Substitutions in a minibinder against an HPF/RaiA family protein

The surface covered by the binder comprised an exposed β-strand edge, the neighboring strands and helix, and a tail rich in arginine and lysine. It belonged to an HPF/RaiA family ribosome-associated protein from Acidobacteriota, represented by a sequence that may be a single domain. All structures and binding effects described here were predicted by computation, not measured in a laboratory.

Target sequence: MDADIRILSTDLTEALQSYIERRLHFSLGRFGGRVGRVRVRITDVNGPRGGPDKSCHISAELLPSGMTLLQQAADANLYTAIGQATEGIGRSFSRALGRNRERKRKRETVRFSRQRQS

Starting binder, 91 residues: QLDPDAPYQLLYDEDDDPDTYELVVADPDDPDAYEILGYLTLYDDGSISFIAEKFSPEELDNITFILKGGKLYKIFNGDTWVAPLPKRRRR

Modelled complex:
Amino acid sequence: MDADIRILSTDLTEALQSYIERRLHFSLGRFGGRVGRVRVRITDVNGPRGGPDKSCHISAELLPSGMTLLQQAADANLYTAIGQATEGIGRSFSRALGRNRERKRKRETVRFSRQRQS
Amino acid sequence: QLDPDAPYQLLYDEDDDPDTYELVVADPDDPDAYEILGYLTLYDDGSISFIAEKFSPEELDNITFILKGGKLYKIFNGDTWVAPLPKRRRR
């Protein structure tokens, strides 16, 4: 995987960065060059009840279309949130590839409204 | 770019994944037409997936989705948009 990975975290350690990168390689590596820019955001979200307060947000580009996939997961355990988000983004890539422009839309008229004024 | 005045809606597509919703914006010139902006999937572990067709990467870096009380909240740069999840068909 030659993806451009950027991790956004206030307390990013080398161990955490290596873990995230290994998880992303495992979950997205099979898609090869279809994976563009990948951004990971980790936050400590203190909910009103102290529930799942670690979150992991992953955005990844699907090439060549440029569609962007967002995966979110939250858990009380940071490594669990990362595991869920990294696994989930892989599932999202599979679904996006199967859903890509070959699926038929029952309605596709919004672009026509702008272009019909030519 | 997000249009803050767009009439966003969530539609449930029974012919697709049962946990997947379409995020759409209505065509102002045709009430039966809409543009699909993306696909939102809710997983059993509480995680949320969104496949964006019309959102920029910058917009997605600043979006958080929250599912609470049968409603989807989209939080973008401190602004909150909310929509009810469509009811699923039982037959």
């Amino acid at each position: 995987m030659d993806a451009d990975i950027r991790i956004l975290s206030t307390d990013l350690t080398e161990a955490l960065q290596s873990y995230i990168e290994r998880r992303l390689h495992f979950s997205l590596g099979r898609f090869g060059g279809r994976v563009g820019r990948v951004r990971v955001r980790i936050t400590d979200v203190n909910g009103p009840r102290g529930g799942p307060d670690k979150s992991c947000h992953i955005s990844a580009e699907l090439l060549p279309s440029g569609m962007t996939l967002l995966q979110q997961a939250a858990d009380a355990n940071l490594y669990t949130a990362i595991g869920q988000a990294t696994e989930g983004i892989g599932r999202s890539f599979s679904r996006a590839l199967g859903r890509n422009r070959e699926r038929k839309r029952k309605r596709e008229t919004v672009r026509f409204s702008r272009q019909r004024q030519s | 770019q997000l249009d803050p005045d767009a009439p966003y809606q969530l539609l449930y597509d029974e012919d697709d994944d049962p946990d997947t919703y379409e995020l759409v914006v209505a065509d102002p010139d045709d009430p039966d037409a809409y543009e699909i902006l993306g696909y939102l999937t809710l997983y059993d572990d509480g995680s949320i997936s969104f496949i964006a067709e019309k959102f920029s990467p910058e917009e997605l870096d600043n979006i958080t989705f929250i599912l609470k009380g049968g409603k989807l909240y989209k939080i973008f740069n401190g602004d909150t948009w909310v929509a009810p999840l469509p009811k699923r068909r039982r037959r």

In the starting model, the binder's fourth strand paired with the target strand running from Thr68 to Ala73. Each step altered the template, meaning the best design up to that point, and was judged against it.

Step 1. The substitution examined was Tyr34Gln, and predicted binding worsened. Tyr34, in the binder's third strand, had only grazed target Lys106 and Arg107, and the glutamine variant could not be placed reliably on the target. Such light contacts hardly explained the loss, although the ring may have offered the tail a useful flat surface. The template was unchanged.

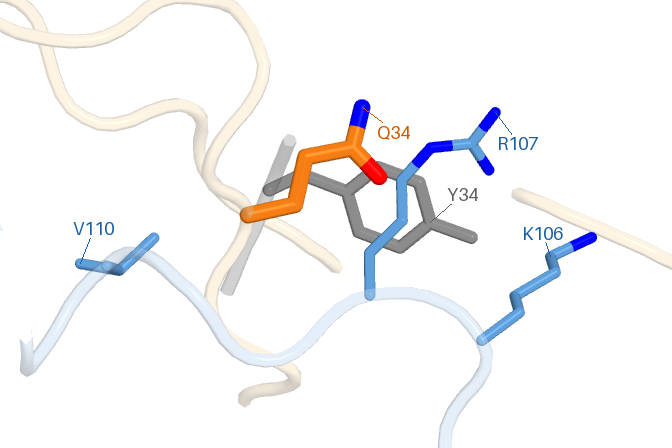
Tyr34Gln near target Lys106, Arg107 and Val110, with the variant laid onto the earlier pose, the old side chain in gray, the new in orange and target residues in blue. These views use one predicted model apiece and draw its polar contacts as dashes; the text goes by what most predictions agree on, which may be fewer bonds.

Step 2. Incorporating Ser47Arg sharply reduced predicted affinity. Ser47, in the binder's pairing strand, had rested against target Ala73, and with arginine no dependable complex emerged. A long cationic side chain probably suited neither this close approach nor so basic a target. Serine was kept.

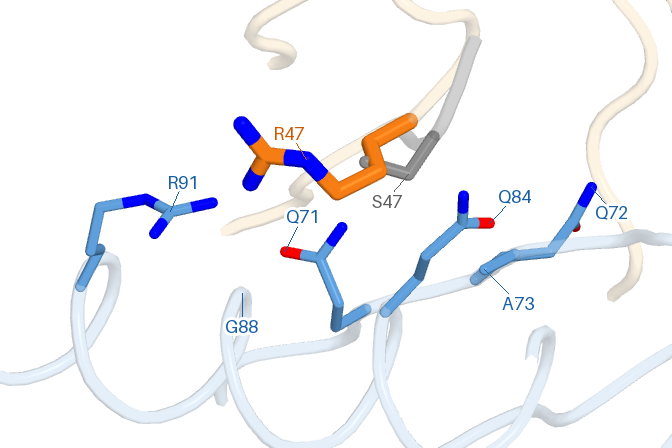
Ser47Arg among target Gln71, Gln72, Ala73, Gln84, Gly88 and Arg91.

Step 3. When Pro18Asp was made, binding was predicted to be better. The proline, in a binder loop, had made no lasting contact, whereas aspartate formed a salt bridge with Arg95 on the target helix. The binder settled somewhat differently, bringing its Glu58 against target Arg39 and its Leu60 against target Leu70, while its Asp16 lost a salt bridge to target Arg103. The new charge pair plausibly contributed to the gain. This variant became the template.

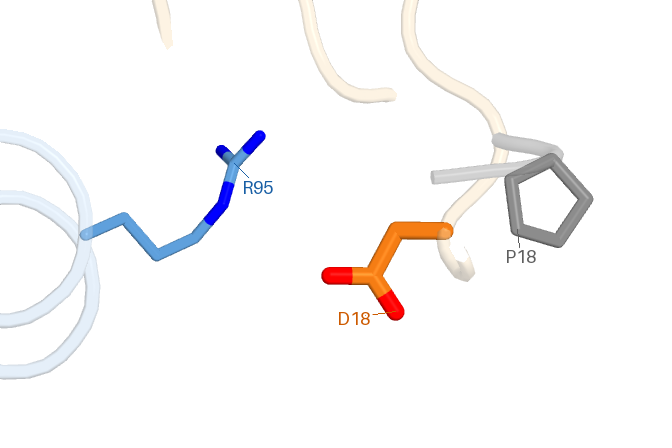
Pro18Asp beside target Arg95, with the old binder laid onto the new pose.

Step 4. For Leu60Phe, the prediction was much weaker binding. Leu60, in the binder's first helix, had nestled against Ser59, Thr68 and Leu70 on the target sheet. The phenylalanine variant had no trustworthy binding mode, which suggested that this site required a particular size and shape as well as hydrophobicity. Leucine stayed.

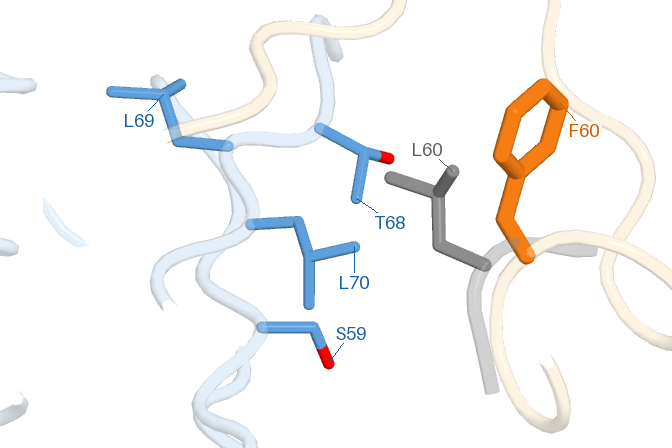
Leu60Phe against target Ser59, Thr68, Leu69 and Leu70.

Step 5. Introducing Gln9Glu raised predicted affinity. The glutamine, in the binder's first strand, had not engaged the target consistently, but glutamate formed a salt bridge with target Arg107. As the two side chains are nearly identical in shape, the added charge was the likely cause. Elsewhere, binder Leu60 gained contact with target Leu69, and binder Glu58 lost its packing against target Arg39. Glu9 was carried forward.

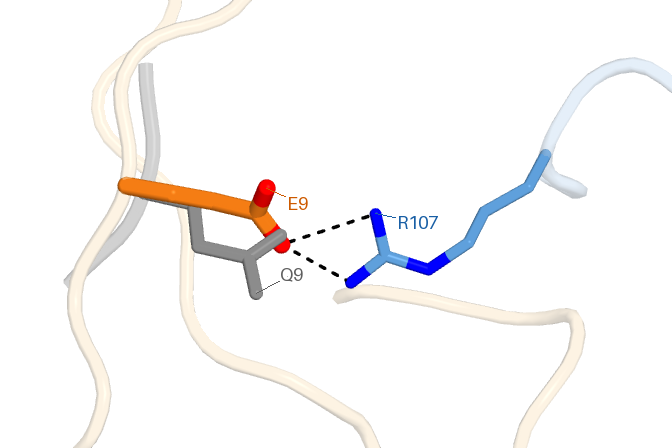
Gln9Glu beside target Arg107.

Step 6. When Ala33Glu and Lys54Asp were made together, modelled binding was better. Both lay in binder loops facing the target's tail. Ala33 had brushed target Arg105 through Arg107, whereas Glu33 lay against Lys104. Lys54 had stood close to the like charge of target Arg103, and Asp54 replaced that presumed repulsion with a salt bridge. Binder Tyr34 also gained a hydrogen bond to target Arg105, although binder Asp13 and Asp16 lost salt bridges. Both substitutions suited a cationic surface, but their contributions could not be separated. Both entered the template.

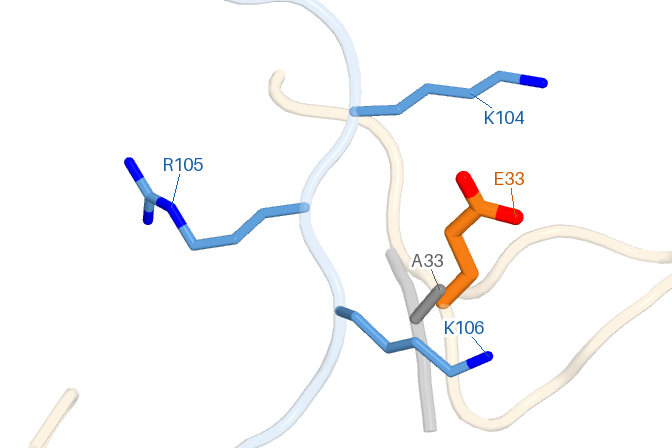
Ala33Glu beside target Lys104, Arg105 and Lys106.

Step 7. The combination of Glu22Thr, Glu33Tyr and Tyr34Gln worsened predicted binding. Glu22, in the binder's second strand, had formed a salt bridge with target Arg105, and Glu33 had touched target Lys104; neither replacement held a contact. Binder Tyr34 had by now lain against target Arg105 and Arg107, with a backbone hydrogen bond to the former, whereas Gln34 merely skimmed target Ser113. The binder moved, and its Glu9, Pro31 and Asp32 lost their links to target Arg107. Removing acids and a ring together apparently released the tail. The template stood.

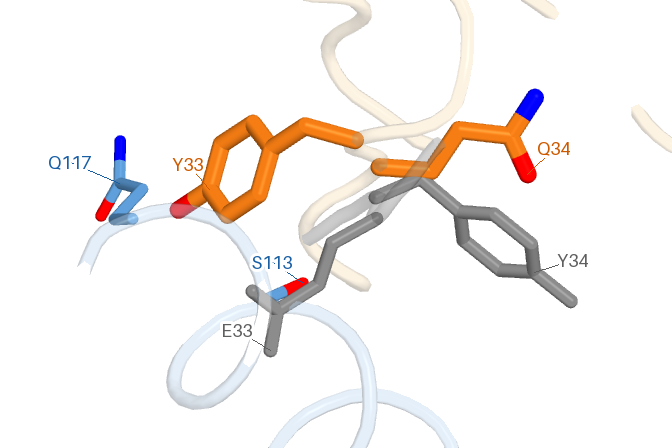
Tyr34Gln and Glu33Tyr with target Ser113 and Gln117, the old binder laid onto the new pose.

Step 8. Incorporating Phe65Thr greatly reduced predicted affinity. Phe65, in the binder's fifth strand, had covered target Leu70 and made a backbone hydrogen bond to target Gln72. With threonine, the modelled arrangement became uncertain. A small polar side chain probably could not replace the broad nonpolar face of the ring. Phenylalanine was retained.

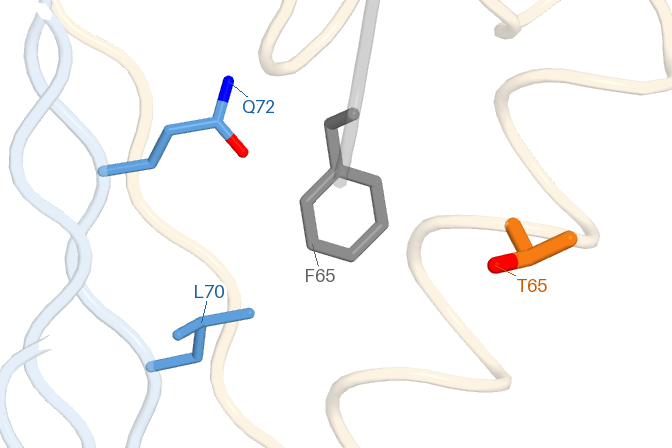
Phe65Thr near target Leu70 and Gln72, with the variant laid onto the earlier pose.

Step 9. With Leu60Arg, binding was expected to be poorer. Arginine still touched target Ser59 and Thr68, and even hydrogen-bonded to the latter, but it lost the leucine's contact with Leu70 and brought positive charge near target Arg37. Together with step 4, this suggested a preference for a compact aliphatic side chain. The substitution was discarded.

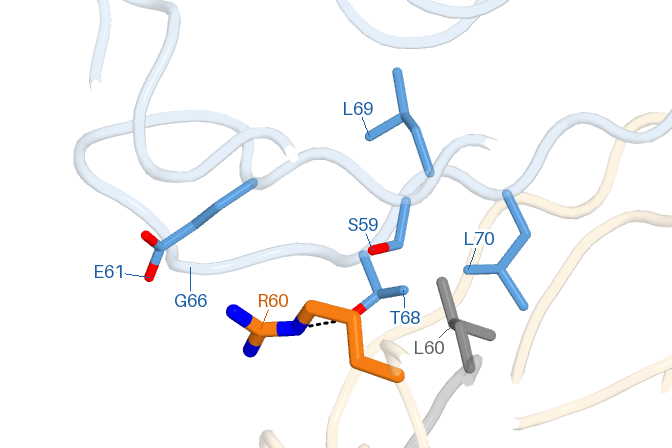
Leu60Arg among target Ser59, Glu61, Gly66, Thr68, Leu69 and Leu70.

Step 10. The next substitution was Glu58Tyr, and predicted binding worsened. In the template, this glutamate of the binder's first helix formed a salt bridge with target Arg37 and lay against Arg39. Tyrosine maintained neither contact, and binder Glu53 lost interactions with target Arg101 and Glu102. A carboxylate able to reach Arg37 appeared to matter, and Glu58 remained.

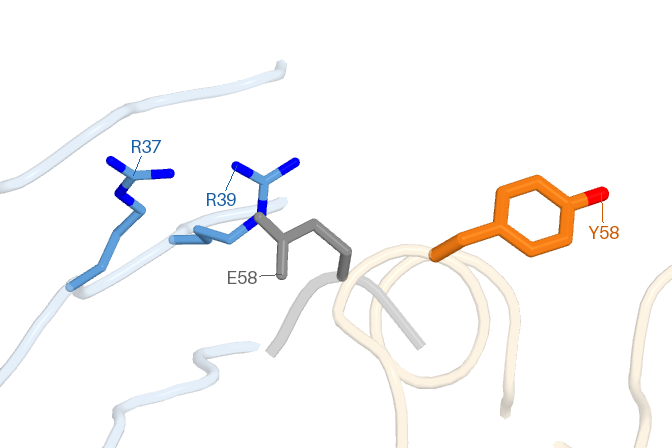
Glu58Tyr near target Arg37 and Arg39.

Step 11. Incorporating Pro84Asp and Lys87Pro lowered predicted affinity. Neither position, in a loop and a strand near the binder's C-terminus, engaged the target before or after. Distant contacts were rearranged, with binder Glu53 leaving target Arg101 and binder Asp13 and Asp16 pairing with target Arg99. The contacts offered no clear explanation, though moving a proline may have disturbed the binder's own backbone. Neither substitution was kept.

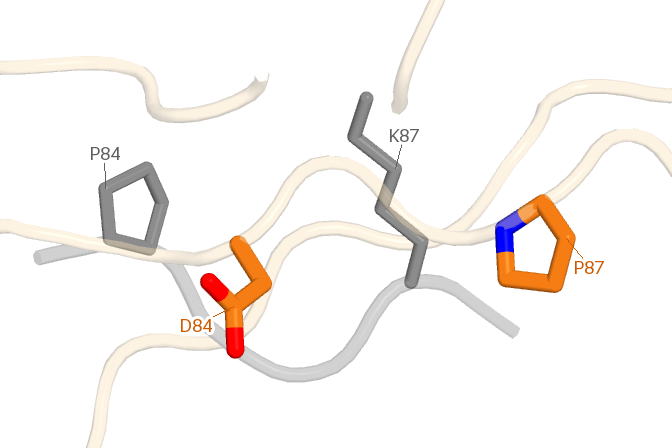
Pro84Asp and Lys87Pro, with the old binder laid onto the new pose and no target residue close enough to be drawn.

Step 12. When Tyr34Asp, Ser47Thr and Ser49Leu were made, predicted binding was poorer. Asp34 kept none of the tyrosine's contacts with target Arg105 and Arg107, despite its complementary charge. In the pairing strand, Thr47 still met target Ala73, while Leu49 exchanged the serine's hydrogen bond to target Ser92 for packing against Leu69 and Ser92. The binder was repositioned, and its Glu9 and Glu22 lost their salt bridges to the tail. The pattern resembled the loss of Tyr34 in step 7, but no single substitution could be blamed. The template was unchanged.

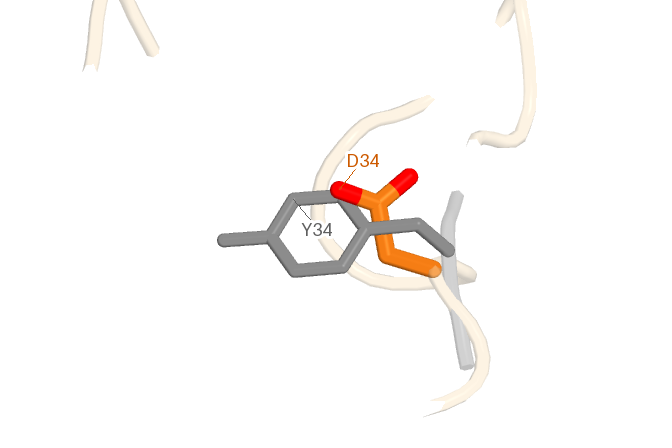
Tyr34Asp, with the old binder laid onto the new pose and no target residue near enough to appear.

Step 13. For Phe50Met with Ala52Pro, the predicted consequence was a large loss of binding. Binder Phe50 and Ala52 had made backbone hydrogen bonds with target Leu70 and Thr68, respectively, and the variant yielded no credible docked structure. Proline lacks an amide hydrogen and fits poorly within a β-strand, so disrupted pairing was a reasonable inference, although methionine was not tested alone. Both were rejected.

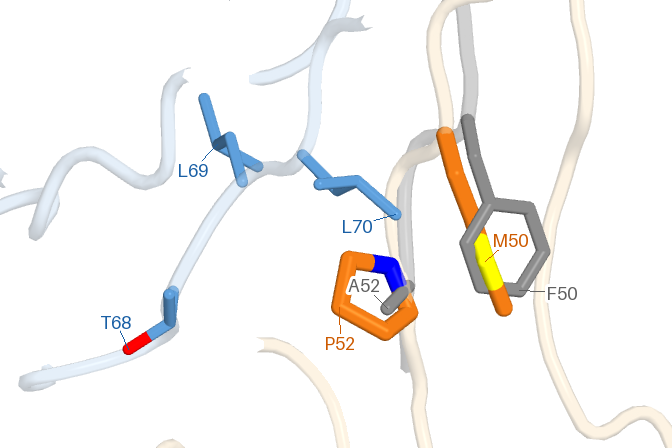
Phe50Met and Ala52Pro along target Thr68, Leu69 and Leu70.

Step 14. Incorporating Phe55Tyr and Glu58Asp markedly reduced predicted affinity. Tyr55, in a binder loop, preserved the backbone hydrogen bond to target Thr68. Asp58 kept the glutamate's charge but lost the salt bridge to target Arg37 and scarcely reached Arg39. The shorter acid may have fallen short of its partner, consistent with step 10, though the added tyrosine hydroxyl could also have contributed. The template stood.

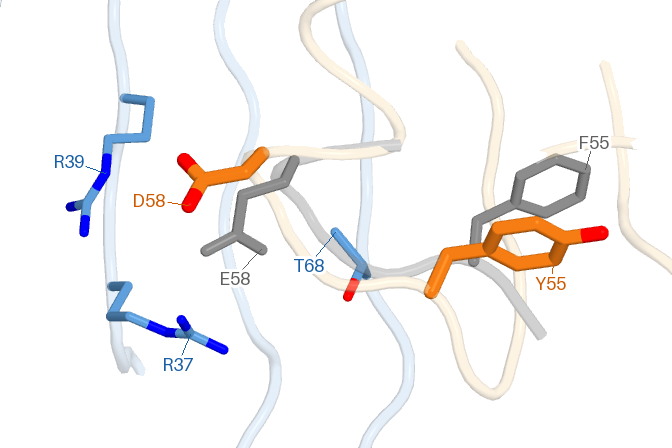
Phe55Tyr and Glu58Asp with target Arg37, Arg39 and Thr68.

Step 15. When Tyr43Thr and Pro57Lys were made, binding was predicted to be far poorer. Tyr43, in the binder's third strand, had lightly touched target Gln71, Arg91 and Arg95, and threonine retained only a faint contact with Arg91. Pro57, in the binder's first helix, had sat against target Arg37, Arg39, Glu61 and Thr68. Lysine gave up that packing and placed its charge near Arg37. Repulsion was plausible, but a structural role for Tyr43 was not excluded. Neither substitution was adopted.

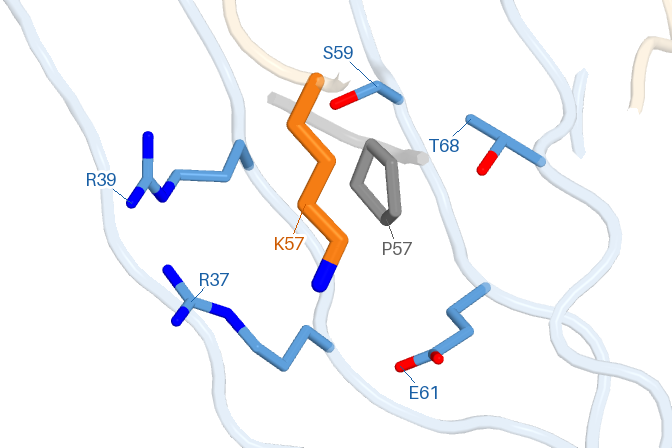
Pro57Lys among target Arg37, Arg39, Ser59, Glu61 and Thr68.

Step 16. In the case of Phe65Leu, predicted binding worsened greatly. Leucine kept both the contact with target Leu70 and the backbone hydrogen bond to target Gln72, so local contacts did not explain the size of the loss. Farther away, binder Ile36 left target Arg105 and binder Glu53 left target Arg101. Since threonine had also fared badly, the ring itself may have been needed, perhaps to support the binder's fold. Phe65 stayed.

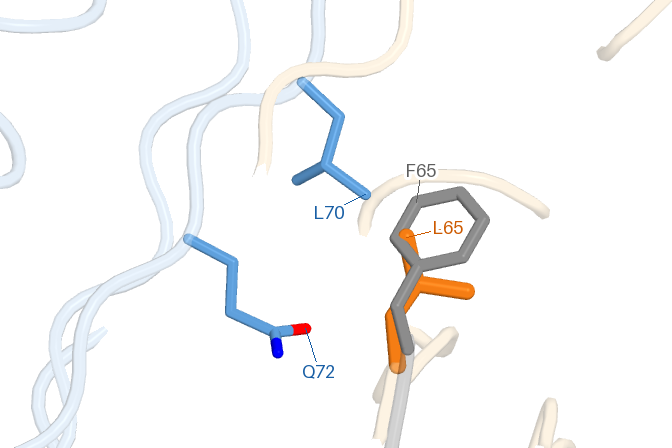
Phe65Leu beside target Leu70 and Gln72.

Step 17. Incorporating Ala26Val, Pro57Ile and Asp61Glu boosted predicted affinity. In the binder's second strand, Val26 lost the alanine's marginal contact with target Arg107. Ile57 retained the proline's contacts with target Arg37, Arg39 and Glu61, and exchanged Thr68 for Ser59 and Ala60. The binder's new Glu61 kept the contact with target Leu8 and the backbone hydrogen bond to Arg41, but lay against Arg39 without the aspartate's salt bridge. Fuller nonpolar coverage of the sheet may have helped, though no substitution was isolated. All three entered the template.

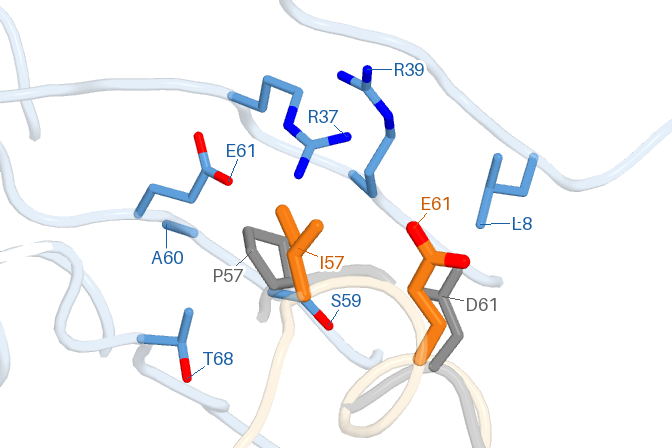
Pro57Ile and Asp61Glu against target Leu8, Arg37, Arg39, Ser59, Ala60, Glu61 and Thr68.

Step 18. With Glu53Tyr, binding was expected to be comparable. The glutamate, in a binder loop, had formed a salt bridge with target Arg101, whereas tyrosine rested against target Met67 and Arg103. Binder Asp13 gained salt bridges to target Arg99 and Arg101, and binder Asp16 to target Arg95, perhaps offsetting the loss. The template retained Glu53.

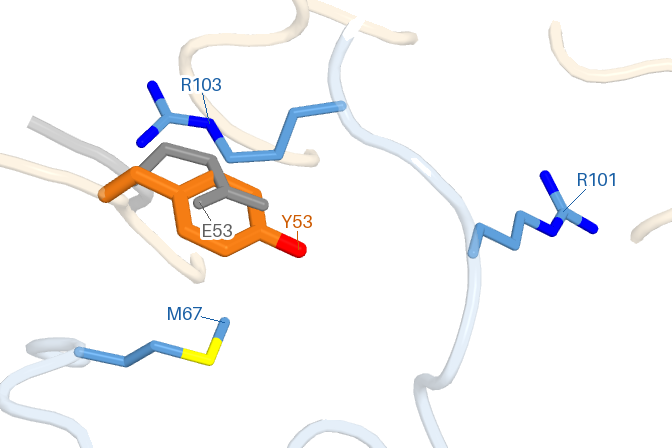
Glu53Tyr near target Met67, Arg101 and Arg103.

The best design overall was that of step 17, carrying Gln9Glu, Pro18Asp, Ala26Val, Ala33Glu, Lys54Asp, Pro57Ile and Asp61Glu. It was predicted to bind far better than the starting binder, and its interface was modelled with confidence. The contacts first seen for binder Glu9, Glu33 and Asp54 were not evident in this last model, so individual pairings with the tail were uncertain.

Final sequence: QLDPDAPYELLYDEDDDDDTYELVVVDPDDPDEYEILGYLTLYDDGSISFIAEDFSIEELENITFILKGGKLYKIFNGDTWVAPLPKRRRR

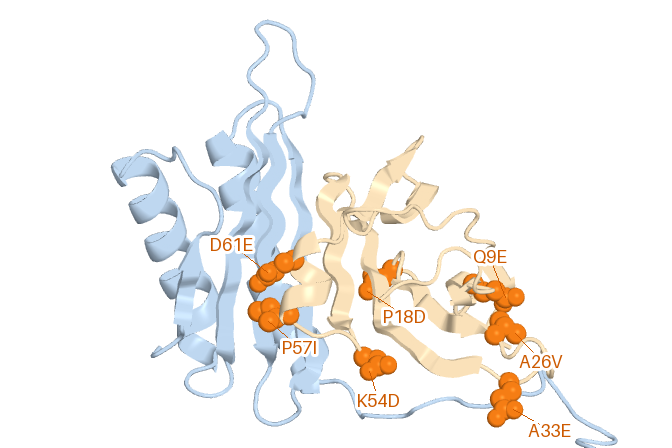
The final complex, with the target in pale blue, the binder in pale orange and the side chains that differ from the start as orange spheres.

The predictions favored a binder anchored by backbone pairing, with its Ile48, Phe50 and Ala52 bonded to target Gln72, Leu70 and Thr68. Along that strand, the final model had small Ser47 against target Ala73, Ser49 hydrogen-bonded to target Ser92, and Ile51 against target Leu69, Arg95 and Ala96. Over the target sheet, the favored binder residues were leucine at 60, phenylalanine at 65, a nonpolar side chain at 57, and glutamate at 58 to reach target Arg37. Toward the basic helix and tail, the predictions favored acids at binder positions 9 and 18, the acidic pair at 33 and 54, and tyrosine at 34, while position 53 accepted glutamate or tyrosine. They disfavored positive charge near the target's arginines, replacement of Tyr34, Leu60 or Phe65, and, less certainly, proline in the pairing strand or a shortened acid at 58.